Interviewer: The target is an HTH arsR-type domain-containing protein from the Terrabacteria group: MPIIEELAAAVSLFHSLADPSRLLILRRLGQSEARVRDLTDELGLAQSTVSEHVACLRDCGLVTARAEGRQNFYSVATPEVLDVLESAQQLLASTGHKVDLCTTYGSQTR

The starting antibody Fv is: VH: EVTLKESGPALVKPTQTLTLTCTFSGFSLSTPLEVVGWIRQPPGKALEWLANIDSNDIKSYNPSLKNRLTISKDTSKNQVVLTMTNMDPVDTATYYCARITRFAFAVWGQGTMVTVSS VL: DIQMTQSPSSLSASVGDRVTITCLASEDILKHLAWYQQKPGKAPKLLIYAADFLQSGVPSRFSGSGSGTDYTLTISSLQPEDFATYYCQQSLSFPATFGGGTKVEIK

Here is the predicted structure of the unmutated complex.
Amino acid sequence: MPIIEELAAAVSLFHSLADPSRLLILRRLGQSEARVRDLTDELGLAQSTVSEHVACLRDCGLVTARAEGRQNFYSVATPEVLDVLESAQQLLASTGHKVDLCTTYGSQTR
Amino acid sequence: EVTLKESGPALVKPTQTLTLTCTFSGFSLSTPLEVVGWIRQPPGKALEWLANIDSNDIKSYNPSLKNRLTISKDTSKNQVVLTMTNMDPVDTATYYCARITRFAFAVWGQGTMVTVSS
Amino acid sequence: DIQMTQSPSSLSASVGDRVTITCLASEDILKHLAWYQQKPGKAPKLLIYAADFLQSGVPSRFSGSGSGTDYTLTISSLQPEDFATYYCQQSLSFPATFGGGTKVEIK
Repeated sequence: MPIIEELAAAVSLFHSLADPSRLLILRRLGQSEARVRDLTDELGLAQSTVSEHVACLRDCGLVTARAEGRQNFYSVATPEVLDVLESAQQLLASTGHKVDLCTTYGSQTR
Repeated sequence: EVTLKESGPALVKPTQTLTLTCTFSGFSLSTPLEVVGWIRQPPGKALEWLANIDSNDIKSYNPSLKNRLTISKDTSKNQVVLTMTNMDPVDTATYYCARITRFAFAVWGQGTMVTVSS
Repeated sequence: DIQMTQSPSSLSASVGDRVTITCLASEDILKHLAWYQQKPGKAPKLLIYAADFLQSGVPSRFSGSGSGTDYTLTISSLQPEDFATYYCQQSLSFPATFGGGTKVEIK
């Protein structure tokens, strides 16, 4: 079952991205670094939501933090993170967004 | 193929408002993760970033010019518009729009020269 | 703001030379560094993003390296079409800032 174990890491990666707020945060961090306060103000998300998501993204290795005085500035860890998001968008376009109508994973099943 | 083109007046008088339009093709701001930015370059000088706008209408401005700049988009026309108030001769530059990918200005328009003089 | 200092401001080189251009950031930019080439009367062209990733369609004689505050663009064997001005740019923190440029001239 070694190949199943390798897929487990890929599944974990996709789970880490399976949240609209985390995706929005990653998209914004793709432009420049930001503090939690900046993300809260710009994205209209609650501070606790942003703090929890950036901590999760950092623990998953998708985001890094730079300390400056008493503030932390978060940024995307590598450009491959953004490449994954772009590839997902290309896949959605290529398949006509049919995954959203899927009886198992579509928006109507949540 | 991705292309961008700037349009607007070549000559503006001091104190007037400059309006520039970037028309692009090969991508859309209805697509998530797309970002368009504006950069200027005074003759013989370094490049200066002005503003960005993304597909979610999140905008960012150079703090030194924030009170003078407004950026907006018309997604149906594939256009981004930059407005800069109270023009001065020091604002004379070539103005570029560009598509931003992977933290960089990946594709640039040809630029439009704007001269500010009386 | 993060200041970007390029050196040298200009250099003269011959076809076939190895050319190195440096860019110094005033603080750690975590490899959020791009290199551009600009010819007179033309828009800049992206060469390198994220410090060391080669942009699609750019010849492999161009390479980027560095980390922290110190970054380098290398042209391994200079070609006639490479005579231009080169700019670095950091994208870690707003405002995005550019170096002053390095003009590469024929000797």

Designer: Every structure and binding effect here is computed, not measured.

Interviewer: Numbering each chain sequentially, does heavy-chain F103I gain or lose affinity?

Designer: The start has no reliable pose, so its contacts are unknown. Predicted affinity is conserved, and the start remains the running best. In CDR-H3, I103 packs against target G30 and L82, hydrogen-bonding backbone to backbone with G30.

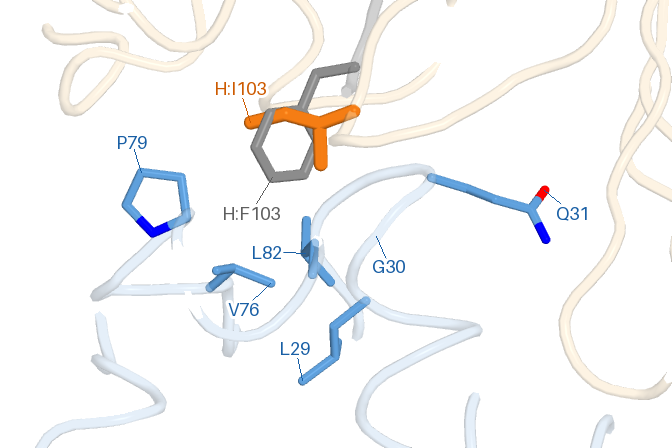
Heavy-chain F103I, old side chain gray and new orange, with target G30 and L82 in blue. Throughout, dashed lines are the polar contacts of just the one model drawn; a bond that most other predictions lack is treated as absent in the text.

Interviewer: Does light-chain S91Y, in CDR-L3, hold on as well as the start?

Designer: No, it is predicted to hold less well. No dependable pose emerges to explain why.

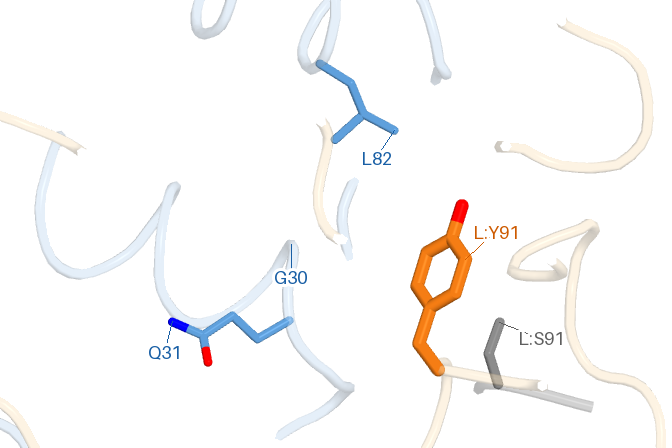
Light-chain S91Y with target G30, Q31 and L82.

Interviewer: Does heavy-chain F103H make binding less effective?

Designer: Yes, in the prediction. The pose stays uncertain, so histidine's contacts are unknown.

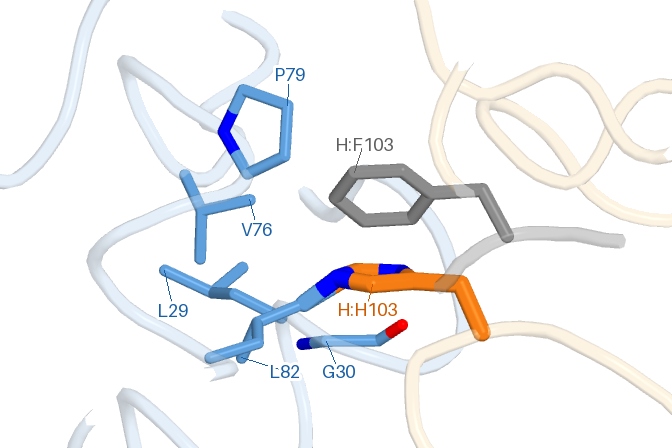
Heavy-chain F103H with target G30, V76 and L82.

Interviewer: Is binding lower or higher after light-chain S91N?

Designer: Computed binding is lower, again without a settled pose. Asparagine and tyrosine are both larger than serine, so space may be limited.

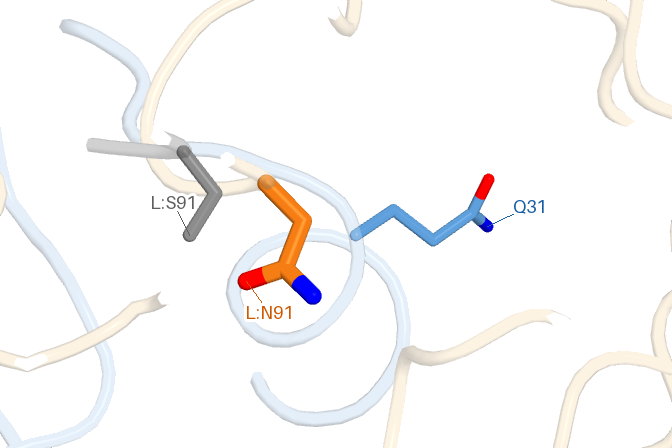
Light-chain S91N with target Q31.

Interviewer: Does heavy-chain R102F, in CDR-H3, gain or lose affinity?

Designer: It loses predicted affinity. Removing the positive charge may matter, but no trustworthy contacts confirm that.

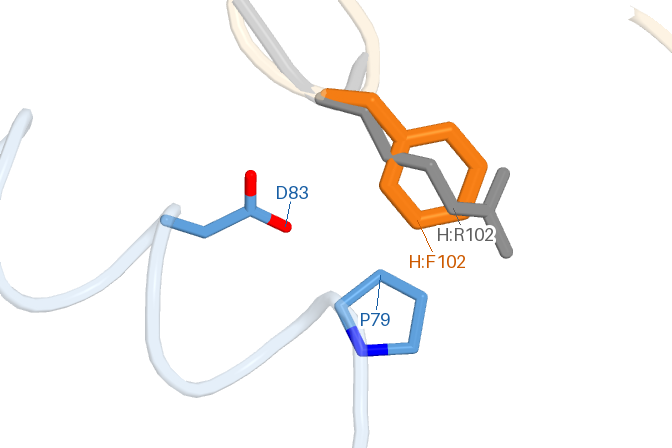
Heavy-chain R102F with target P79 and D83, the old binder overlaid on the new pose.

Interviewer: Does light-chain L92I, in CDR-L3, keep its hold?

Designer: Its modelled hold is weaker. Only the side chain's branching changes, and the unresolved pose offers no explanation.

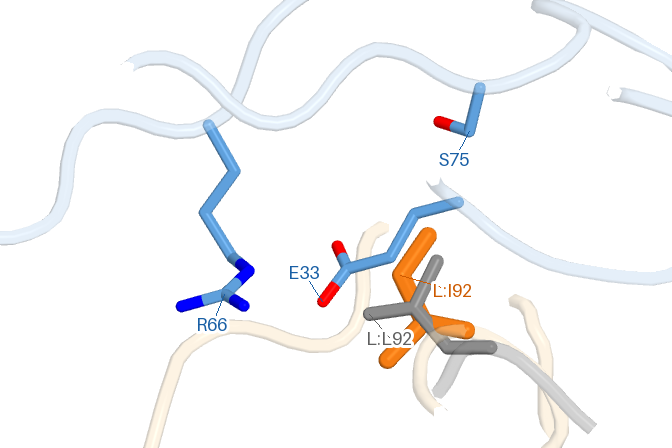
Light-chain L92I with target E33, R66 and S75.

Interviewer: Does heavy-chain P32F, in CDR-H1, make binding less effective?

Designer: No, predicted binding is far more effective, and this becomes the running best. The pose is now well defined, with F32 against target L23. The ring probably covers a hydrophobic spot on that helix, though removing proline may also free the loop.

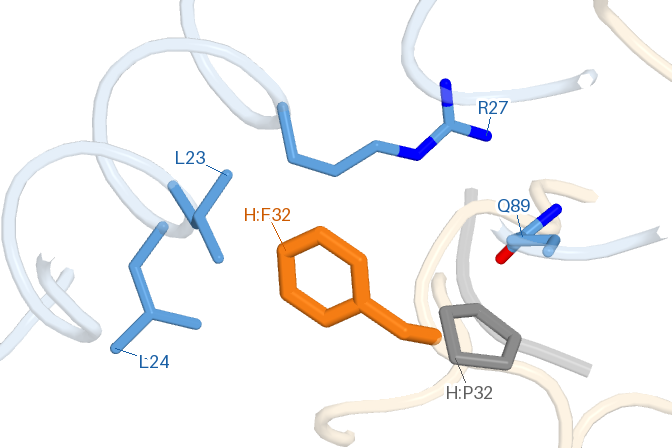
Heavy-chain P32F with target L23, L24, R27 and Q89.

Interviewer: Is binding lower or higher after heavy-chain F32Y + light-chain D28E + light-chain F53M?

Designer: Beforehand, F32 touches target L23, D28 in CDR-L1 grazes target R66, and F53 in CDR-L2 covers target P79 and E80. Predicted binding is lower. The Y32 backbone hydrogen-bonds to target Q89, but neither light-chain replacement keeps steady contact. Heavy-chain R99 loses its salt bridge to target E86, and other packing on target T78 and P79 disappears. Losing the ring at light-chain 53 may contribute, but no replacement is isolated.

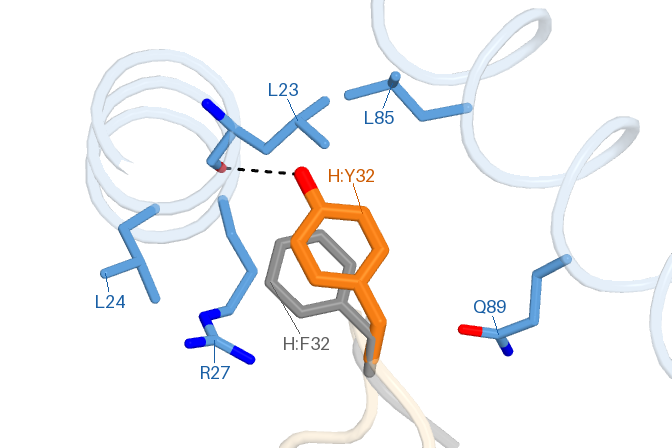
Heavy-chain F32Y with target L23, R27 and Q89.

Interviewer: Does heavy-chain E34W+I58M+F103Y gain or lose affinity?

Designer: E34 in CDR-H1 brushes target Q89, I58 in CDR-H2 meets target L43, and F103 nestles among target G30, V76, T78, P79 and L82. Computed affinity is conserved, so the running best stays. On the target, W34 skims R27 and Q89, M58 meets R28 and E42, and Y103 keeps most of the packing while hydrogen-bonding to the G30 and V76 backbones. Contacts also come and go elsewhere, so the changes may cancel.

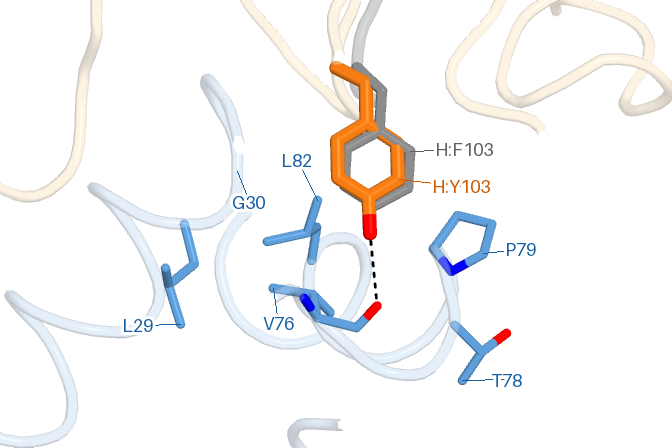
Heavy-chain F103Y with target G30, V76, P79 and L82.

Interviewer: Does heavy-chain F103K hold on as well as before?

Designer: It replaces the ring in that same patch, and is predicted to hold far less well. No reliable pose remains. The largely nonpolar patch probably cannot compensate for burying a charge.

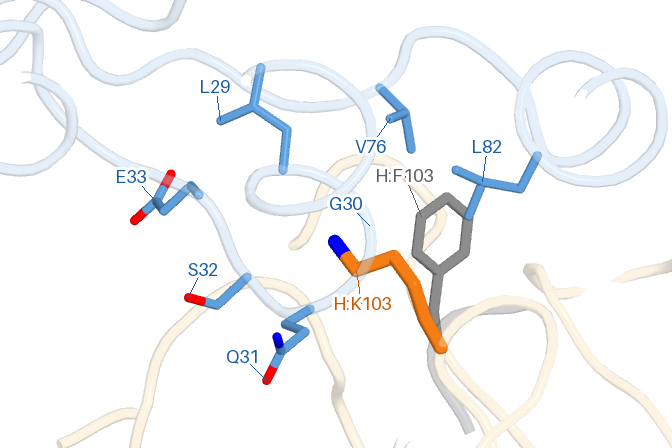
Heavy-chain F103K with target G30, V76 and L82.

Interviewer: Does heavy-chain F103S, removing the same ring, make binding less effective?

Designer: No, it is modelled as about equally effective, and F103 stays. Serine hydrogen-bonds to the target G30 backbone and light-chain H32 to the target V76 backbone, while heavy-chain L33 gains packing against target E86. These contacts may offset the lost ring.

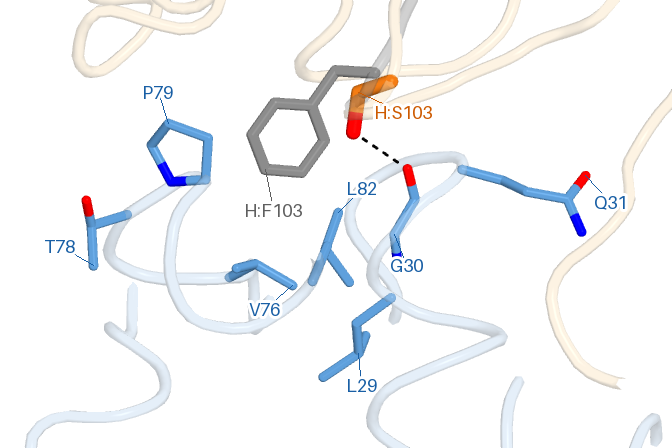
Heavy-chain F103S with target G30, V76 and L82.

Interviewer: Is binding lower or higher after heavy-chain N52S+I100D+R102Y?

Designer: N52 in CDR-H2 hydrogen-bonds to target Q31, I100 in CDR-H3 has no lasting target contact, and R102 forms a salt bridge with target D83. Predicted binding is far lower, and the pose becomes uncertain. Removing a positive charge and adding a negative one near an acidic helix could be responsible, as could losing the asparagine's bond.

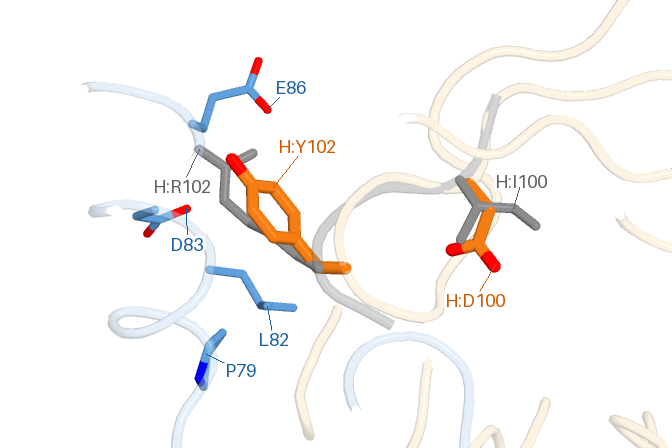
Heavy-chain I100D+R102Y overlaid on the earlier pose, with target D83 and E86.

Interviewer: Does light-chain A96Y gain or lose affinity?

Designer: A96, in CDR-L3, makes no consistent target contact. The design gains predicted affinity and becomes the running best. Y96 hydrogen-bonds to the backbone of target Q31, and heavy-chain L33 gains packing against target E86. Tyrosine apparently spans a gap that alanine cannot.

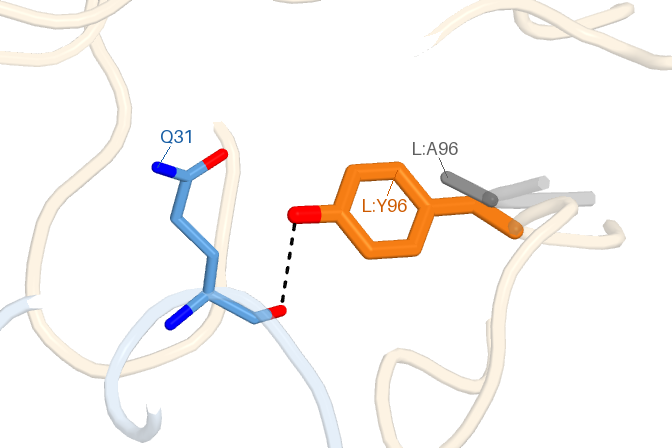
Light-chain A96Y with target Q31.

Interviewer: Does heavy-chain L33G + heavy-chain V35G + light-chain F94G hold on as well?

Designer: In CDR-H1, L33 lies against target R27, L85 and E86, its backbone bonding to target Q89, while V35 touches target Q31. F94 in CDR-L3 rests on target S32. The predicted hold is far weaker, with no dependable pose. Glycines remove that packing and probably loosen the loops, though their individual costs are unknown.

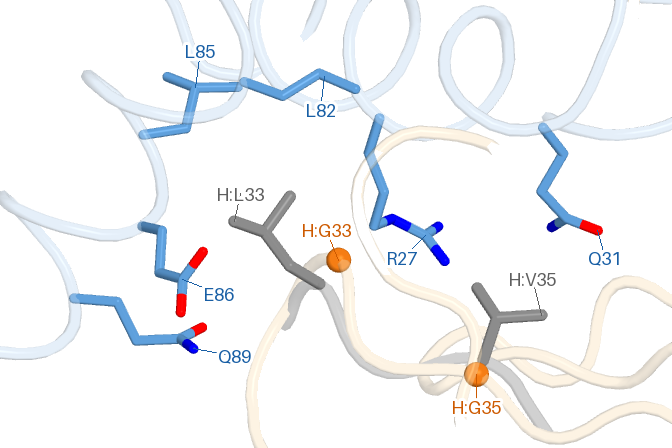
Heavy-chain L33G+V35G overlaid on the earlier pose, with target R27, Q31 and L85.

Interviewer: Does heavy-chain N56A + heavy-chain I58L + light-chain F53Y make binding less effective?

Designer: N56 in CDR-H2 leans on target R27, I58 grazes target R27, E42 and L43, and F53 covers target P79 and E80. Computed binding is more effective, so all three replacements join the running best. A56 only brushes target R27, L58 packs against target R28 and E42, and Y53 keeps the ring's contacts while hydrogen-bonding to target E80. The hydroxyl or the closer leucine fit may help, but neither is isolated.

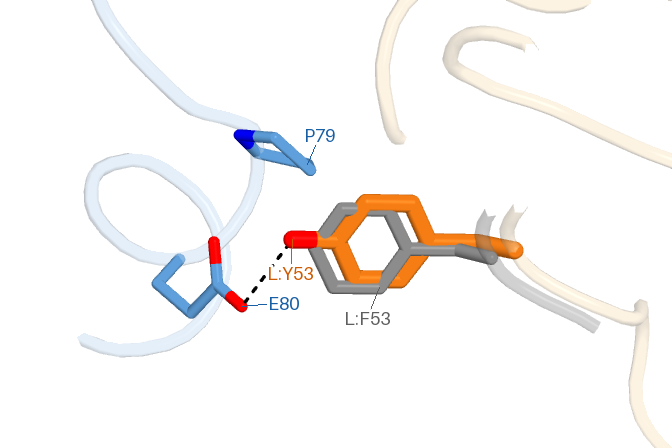
Light-chain F53Y with target P79 and E80.

Interviewer: Is binding lower or higher after heavy-chain F103L?

Designer: F103 still contacts target G30, V76, T78, P79 and L82. Predicted binding is essentially the same, so the running best stands. Leucine keeps target G30 and L82, and light-chain L30 now meets target R66. That smaller footprint at 103 seems sufficient.

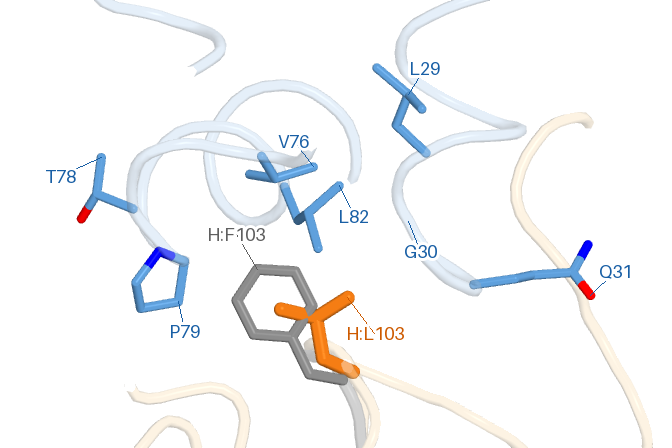
Heavy-chain F103L with target G30 and L82.

Interviewer: Does heavy-chain D54S gain or lose affinity?

Designer: D54, in CDR-H2, forms a salt bridge with target R27 and a hydrogen bond with target Q31. The predicted loss is large. Serine makes neither bond and merely skims Q31, although light-chain L30 gains contact with target R66. Aspartate's charge and reach probably both matter.

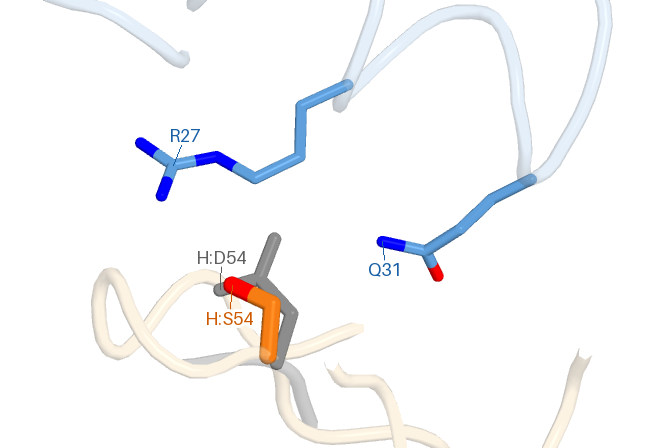
Heavy-chain D54S with target R27 and Q31.

Interviewer: Does heavy-chain A56D hold on as well as before?

Designer: A56 has only glancing contact with target R27. The design is expected to hold about as well, and A56 stays. D56 packs against that arginine and forms a salt bridge, which perhaps adds little because heavy-chain D54 already pairs with it. Heavy-chain L58 also loses its packing against target R28.

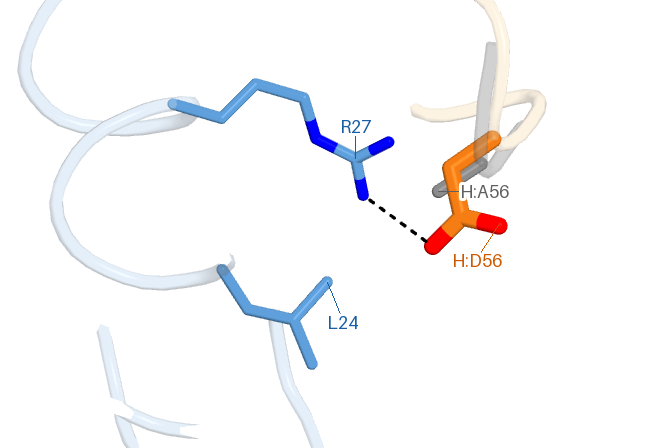
Heavy-chain A56D with target L24 and R27.

Interviewer: Which design is best overall?

Designer: The one carrying heavy-chain P32F+N56A+I58L and light-chain F53Y+A96Y, which is predicted to bind far better than the start: VH: EVTLKESGPALVKPTQTLTLTCTFSGFSLSTFLEVVGWIRQPPGKALEWLANIDSADLKSYNPSLKNRLTISKDTSKNQVVLTMTNMDPVDTATYYCARITRFAFAVWGQGTMVTVSS VL: DIQMTQSPSSLSASVGDRVTITCLASEDILKHLAWYQQKPGKAPKLLIYAADYLQSGVPSRFSGSGSGTDYTLTISSLQPEDFATYYCQQSLSFPYTFGGGTKVEIK

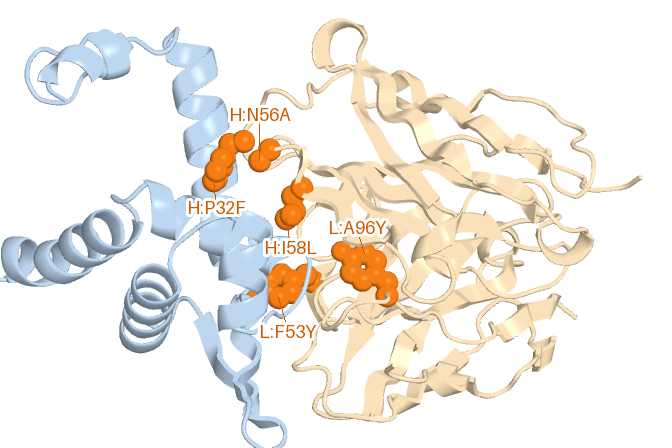
The final complex, target pale blue and binder pale orange, with side chains that differ from the start as orange spheres.

Interviewer: What does this target want from a binder?

Designer: On the heavy chain, the predictions favor hydrophobic F32 and L33 against the target helices bearing L23 and L85, and an acid at 54 facing target R27. They also support keeping N52 and V35 beside target Q31, L58 by target R28 and E42, and a positive R102 opposite target D83, though that evidence comes mostly from combined replacements. Heavy-chain 103 accepts several uncharged side chains, but histidine fares worse and lysine far worse.

On the light chain, they favor tyrosine at 96 reaching the target Q31 backbone, probably an aromatic ring at 53 over target P79 and E80, and keeping S91 and L92. They argue against stripping the contact loops to glycine or breaking the salt bridges to target R27 and D83, and they suggest that an extra polar bond need not help when packing is lost alongside it.